# Reshaping a nanobody against ribonuclease VapC

The target is a VapC ribonuclease from Chloroflexota, or possibly one domain of it. The site is a largely helical surface with hydrophobic and charged side chains, bordered by loops and short strands.

Target sequence: MNEVILDTDILSEVLKGKDKAVYEQATAYQTAVGHLTTTTITLMEIVFGLQRRQQQEALTAVLRFVKQGKLIALPFDNRCAILAGELYAKLEGTGQRIGQANTMIAATAVVYQLPLITGNQRHYQRIAGQGYNLTMSNWRES

Starting nanobody sequence: EVQLVESGGGLVQAGGSLRLSCVASGITVIRSSLAWYRQPPGNERDWVATILSILSDQADSVKGRFTVSRDNAKNTLYLQMNSLEPEDTATYYCWDEDRKIWGQGTLVTVSS

Here is the predicted structure of the unmutated complex.
Amino acid sequence: MNEVILDTDILSEVLKGKDKAVYEQATAYQTAVGHLTTTTITLMEIVFGLQRRQQQEALTAVLRFVKQGKLIALPFDNRCAILAGELYAKLEGTGQRIGQANTMIAATAVVYQLPLITGNQRHYQRIAGQGYNLTMSNWRES
Amino acid sequence: EVQLVESGGGLVQAGGSLRLSCVASGITVIRSSLAWYRQPPGNERDWVATILSILSDQADSVKGRFTVSRDNAKNTLYLQMNSLEPEDTATYYCWDEDRKIWGQGTLVTVSS
């Protein structure tokens, strides 16, 4: 089973457990791989959402999962920063901005050479259209 | 009304095993952040294990010996306890982290 990166909308849904398709996909993945993988940008967004909603116990659980390696947040390192800067300039120059956080997440996925699981495929397709190797899929069903 | 009812405690010899159950009503265990805590005699409640959606974690003192799981069809949380030690003697509680609700507890006594 190949490792994948969970985007913010997908990881948020995994934690909520409301979408059956996302839950089943996440369960099969975690059983095969043994952990979940995301980015530090997504971790920031999850922490922000939980903190603003005053969900302190859920926040504590997420932080335990990170500490114990059950949820791995891939660092936004120098390689990611350099690529994100290049992507941001290219997308701005063509009027195709997808937002700073999304650009950073995409850069991380490209650098680590991992598929991105997201419900925002249209945003990230703009990155693939710039010639970068970014594979995407979506765990949601309607 | 939300209720958590623990069972499966008892007297067991060191090295033995027990499986604790926490039957939930008024909530759905698959969508809840649930935990096991234990209270040794004369002490505070200590965290034992947590399950949130598909993720779980255990305290270092029980890692490799205890496993938390659930049966969604029975709306039940489990704690499988293996290789029990006298230090595991405690009242074990099920906890709903989202709603701040405790079960009534089930006593586990591990004899040497």

Residues are numbered sequentially along each chain, without an antibody numbering scheme. All structures here are models, and every verdict on binding is a prediction from the modeled interface, not a measurement. Each mutant is compared with the parent, the best design up to that point.

## 1. Leu55 to Tyr and Asp57 to Gly

In the nanobody's CDR2, Leu55 rests against the target's Phe65, while Asp57 only grazes target Arg64, Phe65, Gln68 and Lys70. Predicted binding is weaker with these substitutions, and the starting design remains the parent.

The mutant cannot be placed reliably on the target. A bulkier ring or a more flexible backbone could be responsible, but the two effects cannot be separated.

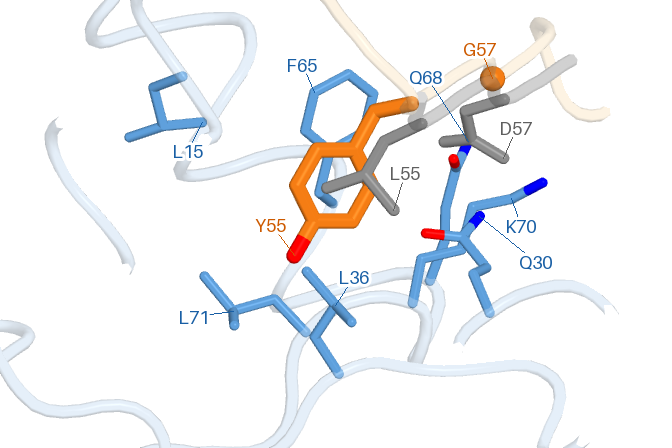
Leu55 to Tyr and Asp57 to Gly near target Phe65, Gln68 and Lys70, with old side chains gray, new ones orange and target residues blue. Here and below, any dashes link polar atoms that lie close in one sampled model; only those that persist from model to model count as bonds in the text.

## 2. Ser53 to Gly

Ser53 of CDR2 hydrogen-bonds to the backbone of target Val14 and lies against target Leu15. The mutant is predicted to bind far more tightly and becomes the parent.

Gly53 forms a backbone-to-backbone hydrogen bond with Leu15. Removing the side chain probably lets the two main chains approach closely. The gain comes even though the nanobody's Ile30 and Arg70 both lose contact with target Tyr23.

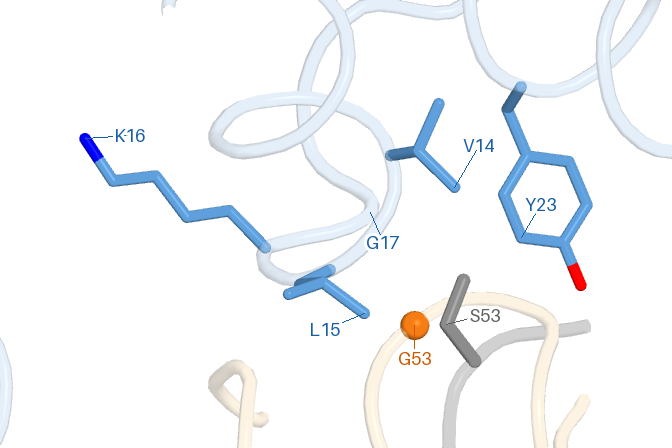
Ser53 to Gly beside target Val14, Leu15 and Gly17.

## 3. Arg31 to Glu and Leu52 to Trp

Arg31 of CDR1 sits near the target's Lys18, a like charge, and Leu52 of CDR2 packs against target Leu15, Ala58 and Phe65. This pair is computed to be strongly unfavorable and is dropped.

No dependable binding arrangement emerges, so contacts cannot explain the result. Reversing the charge should relieve repulsion, while the large indole may not fit this parent, but neither substitution is tested alone.

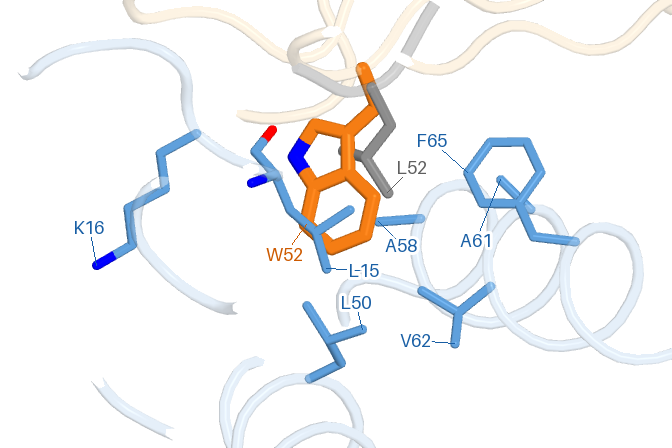
Leu52 to Trp among target Leu15, Leu50, Ala58, Val62 and Phe65.

## 4. Ile30 to Arg and Asp57 to Ala

Ile30 of CDR1 has no consistent target contact in this parent. Asp57 now forms salt bridges with target Arg64 and Lys70 and a hydrogen bond with Gln68. The mutant is a much better predicted binder, and both substitutions are carried forward.

Arg30 hydrogen-bonds to the backbone of target Gly17 and packs against Tyr23, while Ala57 meets Phe65. The nanobody's Leu52 gains contact with target Ala61, its Leu55 with Lys70, and its Gln58 forms a backbone hydrogen bond with Gln68. Gly53 loses its hydrogen bond, and Glu97 of CDR3 leaves target Gln55 and Gln56. The interface seems to resettle, with the new contacts outweighing exposed salt bridges, which often contribute little in water.

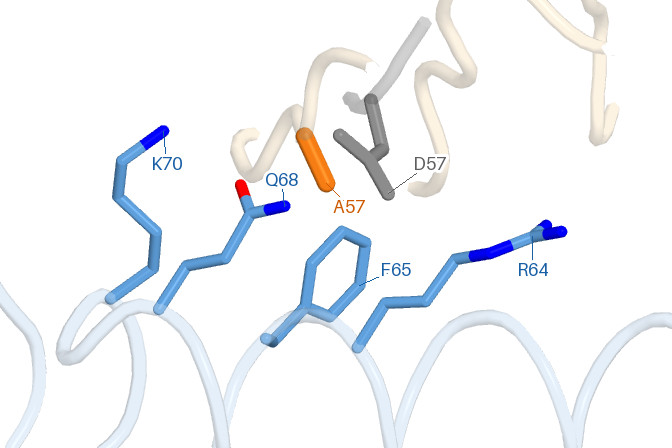
Asp57 to Ala near target Arg64, Phe65, Gln68 and Lys70.

## 5. Arg30 to Leu, Thr50 to Ser and Leu52 to Val

Arg30 engages target Gly17 and Tyr23. In CDR2, Thr50 brushes target Ala61 and Arg64, and Leu52 contacts Leu15, Ala58, Ala61 and Phe65. Predicted binding is much weaker, so the parent stands.

Leu30 still meets Tyr23, but its side chain cannot donate a hydrogen bond. Val52 keeps Leu15 and Phe65 yet falls short of the alanines, and Ser50 only skims Arg64. Lost hydrogen bonding and thinner packing may both contribute.

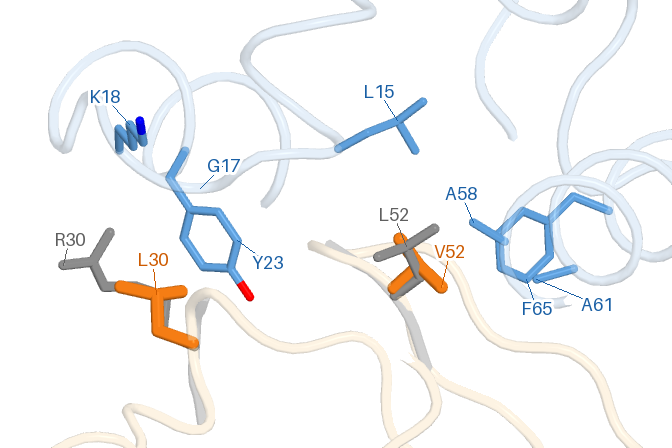
Leu52 to Val and Arg30 to Leu, with target Leu15, Gly17, Tyr23, Ala58 and Phe65.

## 6. Ala57 to Gly

The methyl group of Ala57 lies against target Phe65. Without it, the nanobody is predicted to bind much more weakly, and alanine is retained.

Gly57 hardly reaches Phe65, Gln68 or Lys70. The nanobody's Leu52 also loses target Ala61, and its Leu55 loses Lys70. This single substitution suggests that the methyl both supplies hydrophobic contact and steadies the surrounding loop.

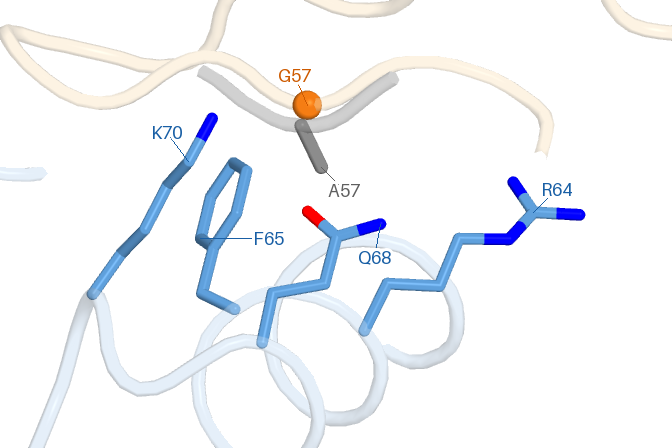
Ala57 to Gly near target Arg64, Phe65, Gln68 and Lys70.

## 7. Arg30 to Lys, Ser56 to Gln and Lys100 to Gln

Arg30 bonds to the target's Gly17 backbone and leans on Tyr23. Ser56 of CDR2 makes a backbone hydrogen bond with target Lys70, and Lys100 of CDR3 forms a salt bridge with target Glu57. The combination yields a far poorer predicted binder and is discarded.

Gln56 preserves the backbone bond. Lys30 keeps Tyr23 but misses Gly17, suggesting that positive charge alone cannot replace the guanidinium group. Gln100 gives up the salt bridge, and the nanobody's Glu97 now lies near the like-charged Glu57. Either region could account for the loss.

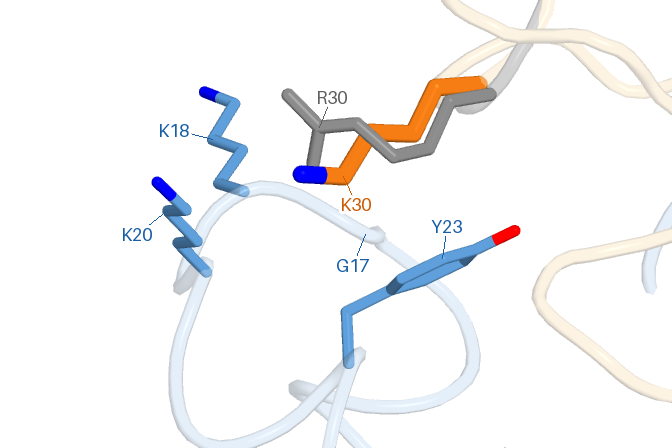
Arg30 to Lys beside target Gly17, Lys18 and Tyr23.

## 8. Ile54 to Phe and Ala57 to Asp

Ile54 of CDR2 occupies a pocket formed by target Val14, Tyr23, Ala26, Thr27, Gln30 and Leu36, while Ala57 touches Phe65. Predicted binding is far weaker, and neither substitution is kept.

The model gives no trustworthy placement. Phenylalanine may overfill the pocket, and aspartate puts a charge where a methyl meets an aromatic ring, but their shares are unknown.

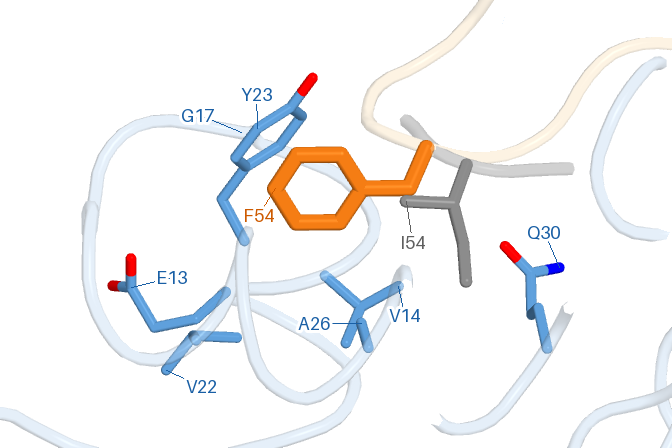
Ile54 to Phe near target Val14, Tyr23, Ala26 and Gln30.

## 9. Arg31 to Thr and Ile54 to Leu

Arg31 makes only glancing contact with target Lys16, Gly17 and Lys18, and Ile54 fills the pocket beside Tyr23. The mutant is a poorer predicted binder, leaving the parent unchanged.

Thr31 packs against Lys18. Leu54 retains much of the pocket and makes a backbone hydrogen bond with target Gln30, but loses Leu36. Since leucine and isoleucine are the same size, branching may matter here, although Thr31 could also be responsible.

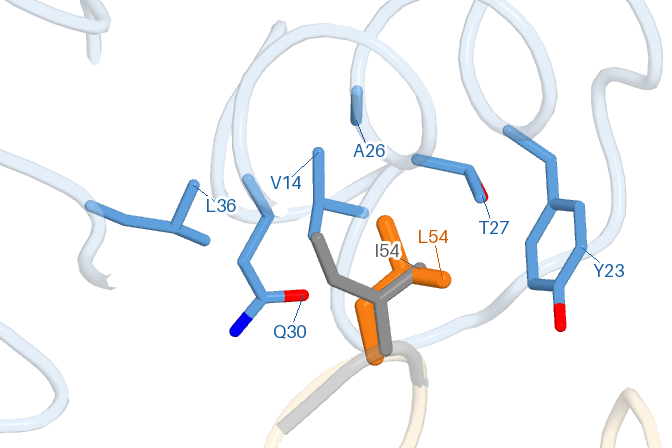
Ile54 to Leu among target Val14, Tyr23, Ala26, Thr27, Gln30 and Leu36.

## 10. Gln58 to Asn

Gln58 of CDR2 makes a backbone hydrogen bond with target Gln68. Predicted binding is essentially unchanged, and the parent keeps glutamine.

Asn58 makes the same bond, as expected for an interaction that does not rely on side-chain length.

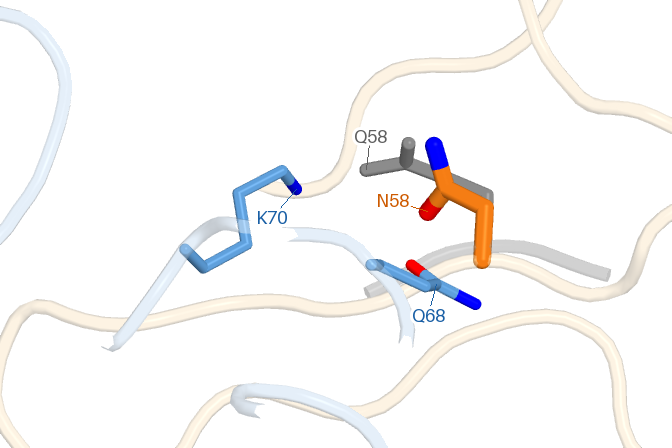
Gln58 to Asn beside target Gln68 and Lys70.

## 11. Arg31 to Glu and Ser56 to Thr

Arg31 skirts the target's Lys16, Gly17 and Lys18, while Ser56 bonds through its backbone to target Lys70. These substitutions are computed to be favorable, and the mutant becomes the parent.

Glu31 packs against Lys18, and Thr56 maintains the backbone bond. An acidic side chain plausibly suits this lysine-rich stretch, although no salt bridge appears and threonine may contribute. Glu31 also occurred in mutant 3, so that loss does not show glutamate to be generally unsuitable.

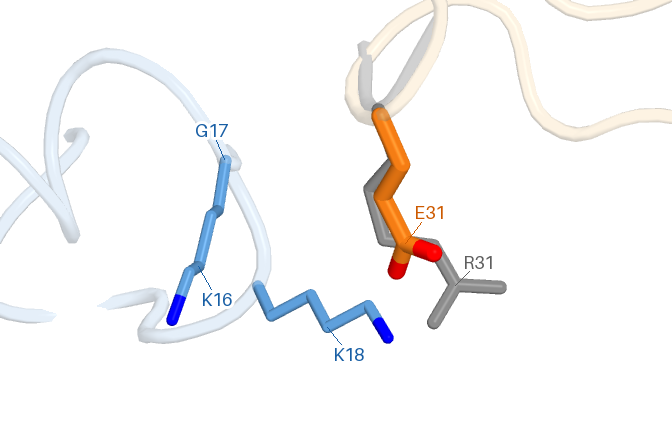
Arg31 to Glu beside target Lys16, Gly17 and Lys18.

## 12. Leu52 to Met and Gly53 to Lys

Leu52 contacts target Leu15, Ala58 and Phe65, while Gly53 lies just within reach of Val14, Leu15 and Tyr23. The mutant is predicted to bind far more weakly and is set aside.

Met52 loses Ala58, and Lys53 presses against target Gly17. The nanobody's Arg30 and framework Asn72 lose their hydrogen bonds to Gly17 and Tyr23, respectively, and Glu31 leaves Lys18. A long side chain at 53 probably pushes the surfaces apart, consistent with mutant 2, though methionine may add to the loss.

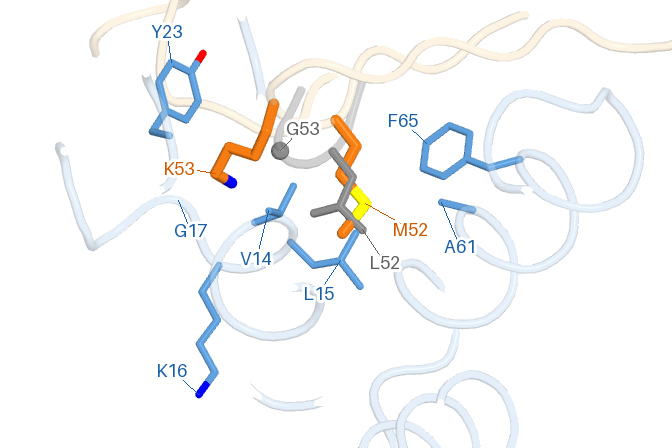
Leu52 to Met and Gly53 to Lys near target Leu15, Gly17, Tyr23 and Phe65.

## 13. Gln58 to Asn

In the parent carrying Glu31 and Thr56, Gln58 still makes its backbone hydrogen bond with target Gln68. The substitution is computed to be about neutral and is not adopted.

The bond again survives, suggesting that either amide serves here.

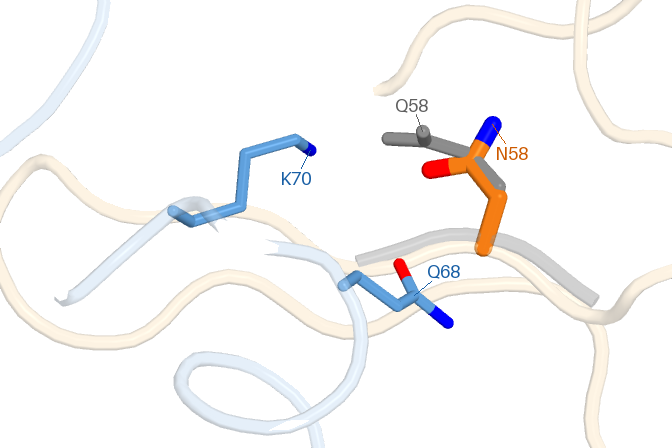
Gln58 to Asn with target Gln68 and Lys70.

## 14. Ser33 to Leu, Leu52 to Trp and Ile54 to Val

Ser33 of CDR1 has no lasting target contact. Leu52 meets target Leu15, Ala58 and Phe65, and Ile54 sits in the Tyr23 pocket. Predicted binding is stronger, and all three substitutions pass into the parent.

Leu33 reaches target Ala58. Trp52 keeps the leucine's partners, extends to Leu50 and Val62, and hydrogen-bonds to the Leu15 backbone. Val54 gives up Val14 but holds the rest of its pocket. The contrast with mutant 3 suggests that tryptophan depends on its surroundings: the smaller Val54, or substitutions adopted earlier, may help accommodate it.

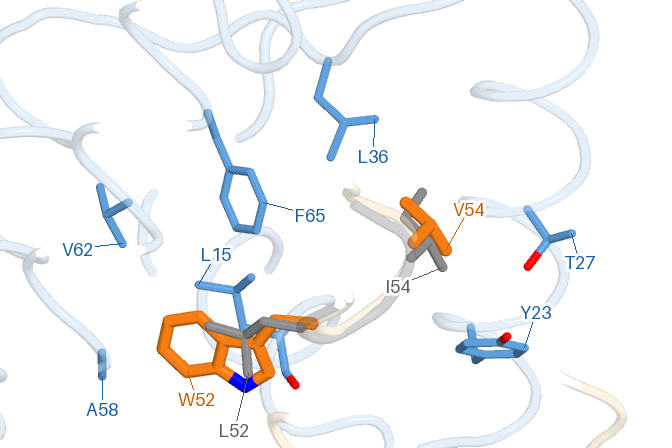
Ile54 to Val and Leu52 to Trp, with target Leu15, Tyr23, Leu36, Val62 and Phe65.

## 15. Ala57 to Asp and Glu97 to Arg

Ala57 packs against target Arg64 and Phe65, and Glu97 touches target Glu57 despite their like charges. The mutant is predicted to bind more weakly, so the parent is retained.

Asp57 keeps its packing and adds a salt bridge with Arg64. Arg97 contacts Glu57 and hydrogen-bonds to target Gln55. The nanobody's Gln58 shifts its backbone bond from Gln68 to Arg64, its Lys63 bonds to Gln68, and Trp52 reaches Ala61. These contacts do not explain the decline, though stripping water from aspartate beside Phe65 may be costly.

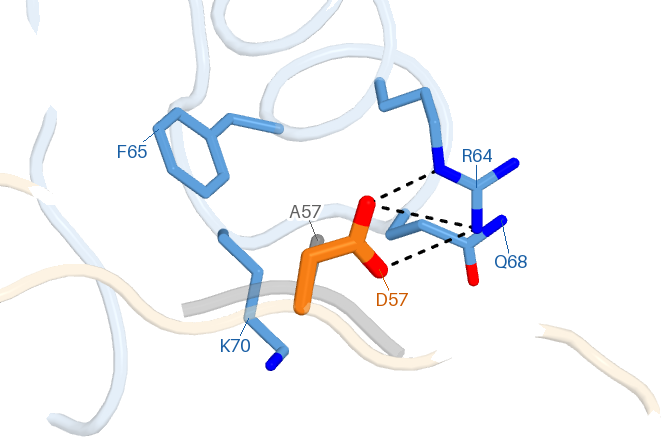
Ala57 to Asp near target Arg64, Phe65, Gln68 and Lys70.

## 16. Arg30 to Phe and Leu33 to Phe

Arg30 bonds to target Gly17 and packs against Tyr23, while Leu33 touches target Ala58. The aromatic pair is computed to be unfavorable and is not kept.

Phe30 contacts Gly17 and Tyr23 without a hydrogen bond, and Phe33 spreads over target Glu57, Ala58 and Ala61. Meanwhile, Glu31 loses target Lys18 and Trp52 loses Val62. The rings may gain contact by displacing their neighbors.

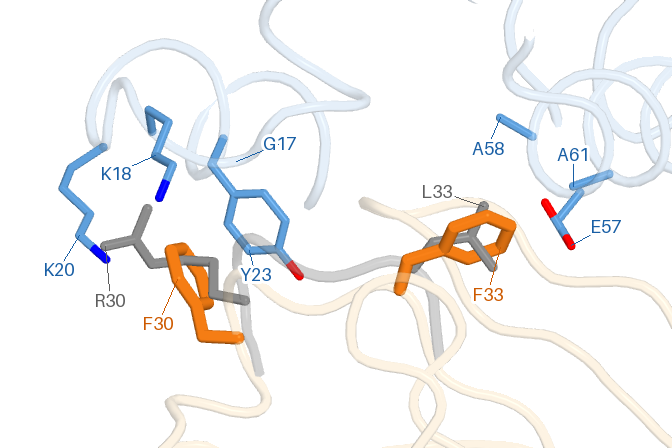
Arg30 to Phe and Leu33 to Phe, with target Gly17, Tyr23, Glu57, Ala58 and Ala61.

## What the predictions favor

Mutant 14 is the best design overall. It has a confidently modeled interface and is a far better predicted binder than the start.

Final nanobody sequence: EVQLVESGGGLVQAGGSLRLSCVASGITVRESLLAWYRQPPGNERDWVATIWGVLTAQADSVKGRFTVSRDNAKNTLYLQMNSLEPEDTATYYCWDEDRKIWGQGTLVTVSS

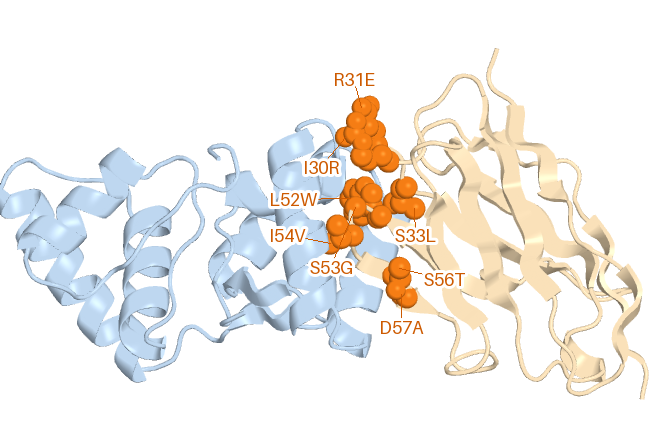
The final complex, with the target pale blue, the nanobody pale orange and side chains that differ from the start as orange spheres.

The predictions favor an interface centered on CDR2. Trp52 covers the target's hydrophobic patch around Leu15 and Phe65, at least when accompanied by Leu33 and Val54. Position 54 suits a beta-branched aliphatic residue, valine or isoleucine, in the Tyr23 pocket, and Leu55 lies against target Leu36, Phe65 and Lys70. Single substitutions give the clearest evidence: glycine over serine at 53, and alanine over glycine at 57. Positions 56 and 58 contribute backbone hydrogen bonds, and 58 accepts either amide.

In CDR1, the favored residues are Arg30, which reaches the target's Gly17 backbone, and Glu31 beside its Lys18. Framework Trp47 and Asn72 add contacts with target Arg64 and Tyr23.

The predictions argue against replacing Arg30, shrinking residue 52, adding a side chain at 53, placing an aromatic ring at 54, or using glycine or aspartate at 57. Most of these cautions come from combined substitutions and remain provisional. At this site, close fit appears to matter more than added salt bridges.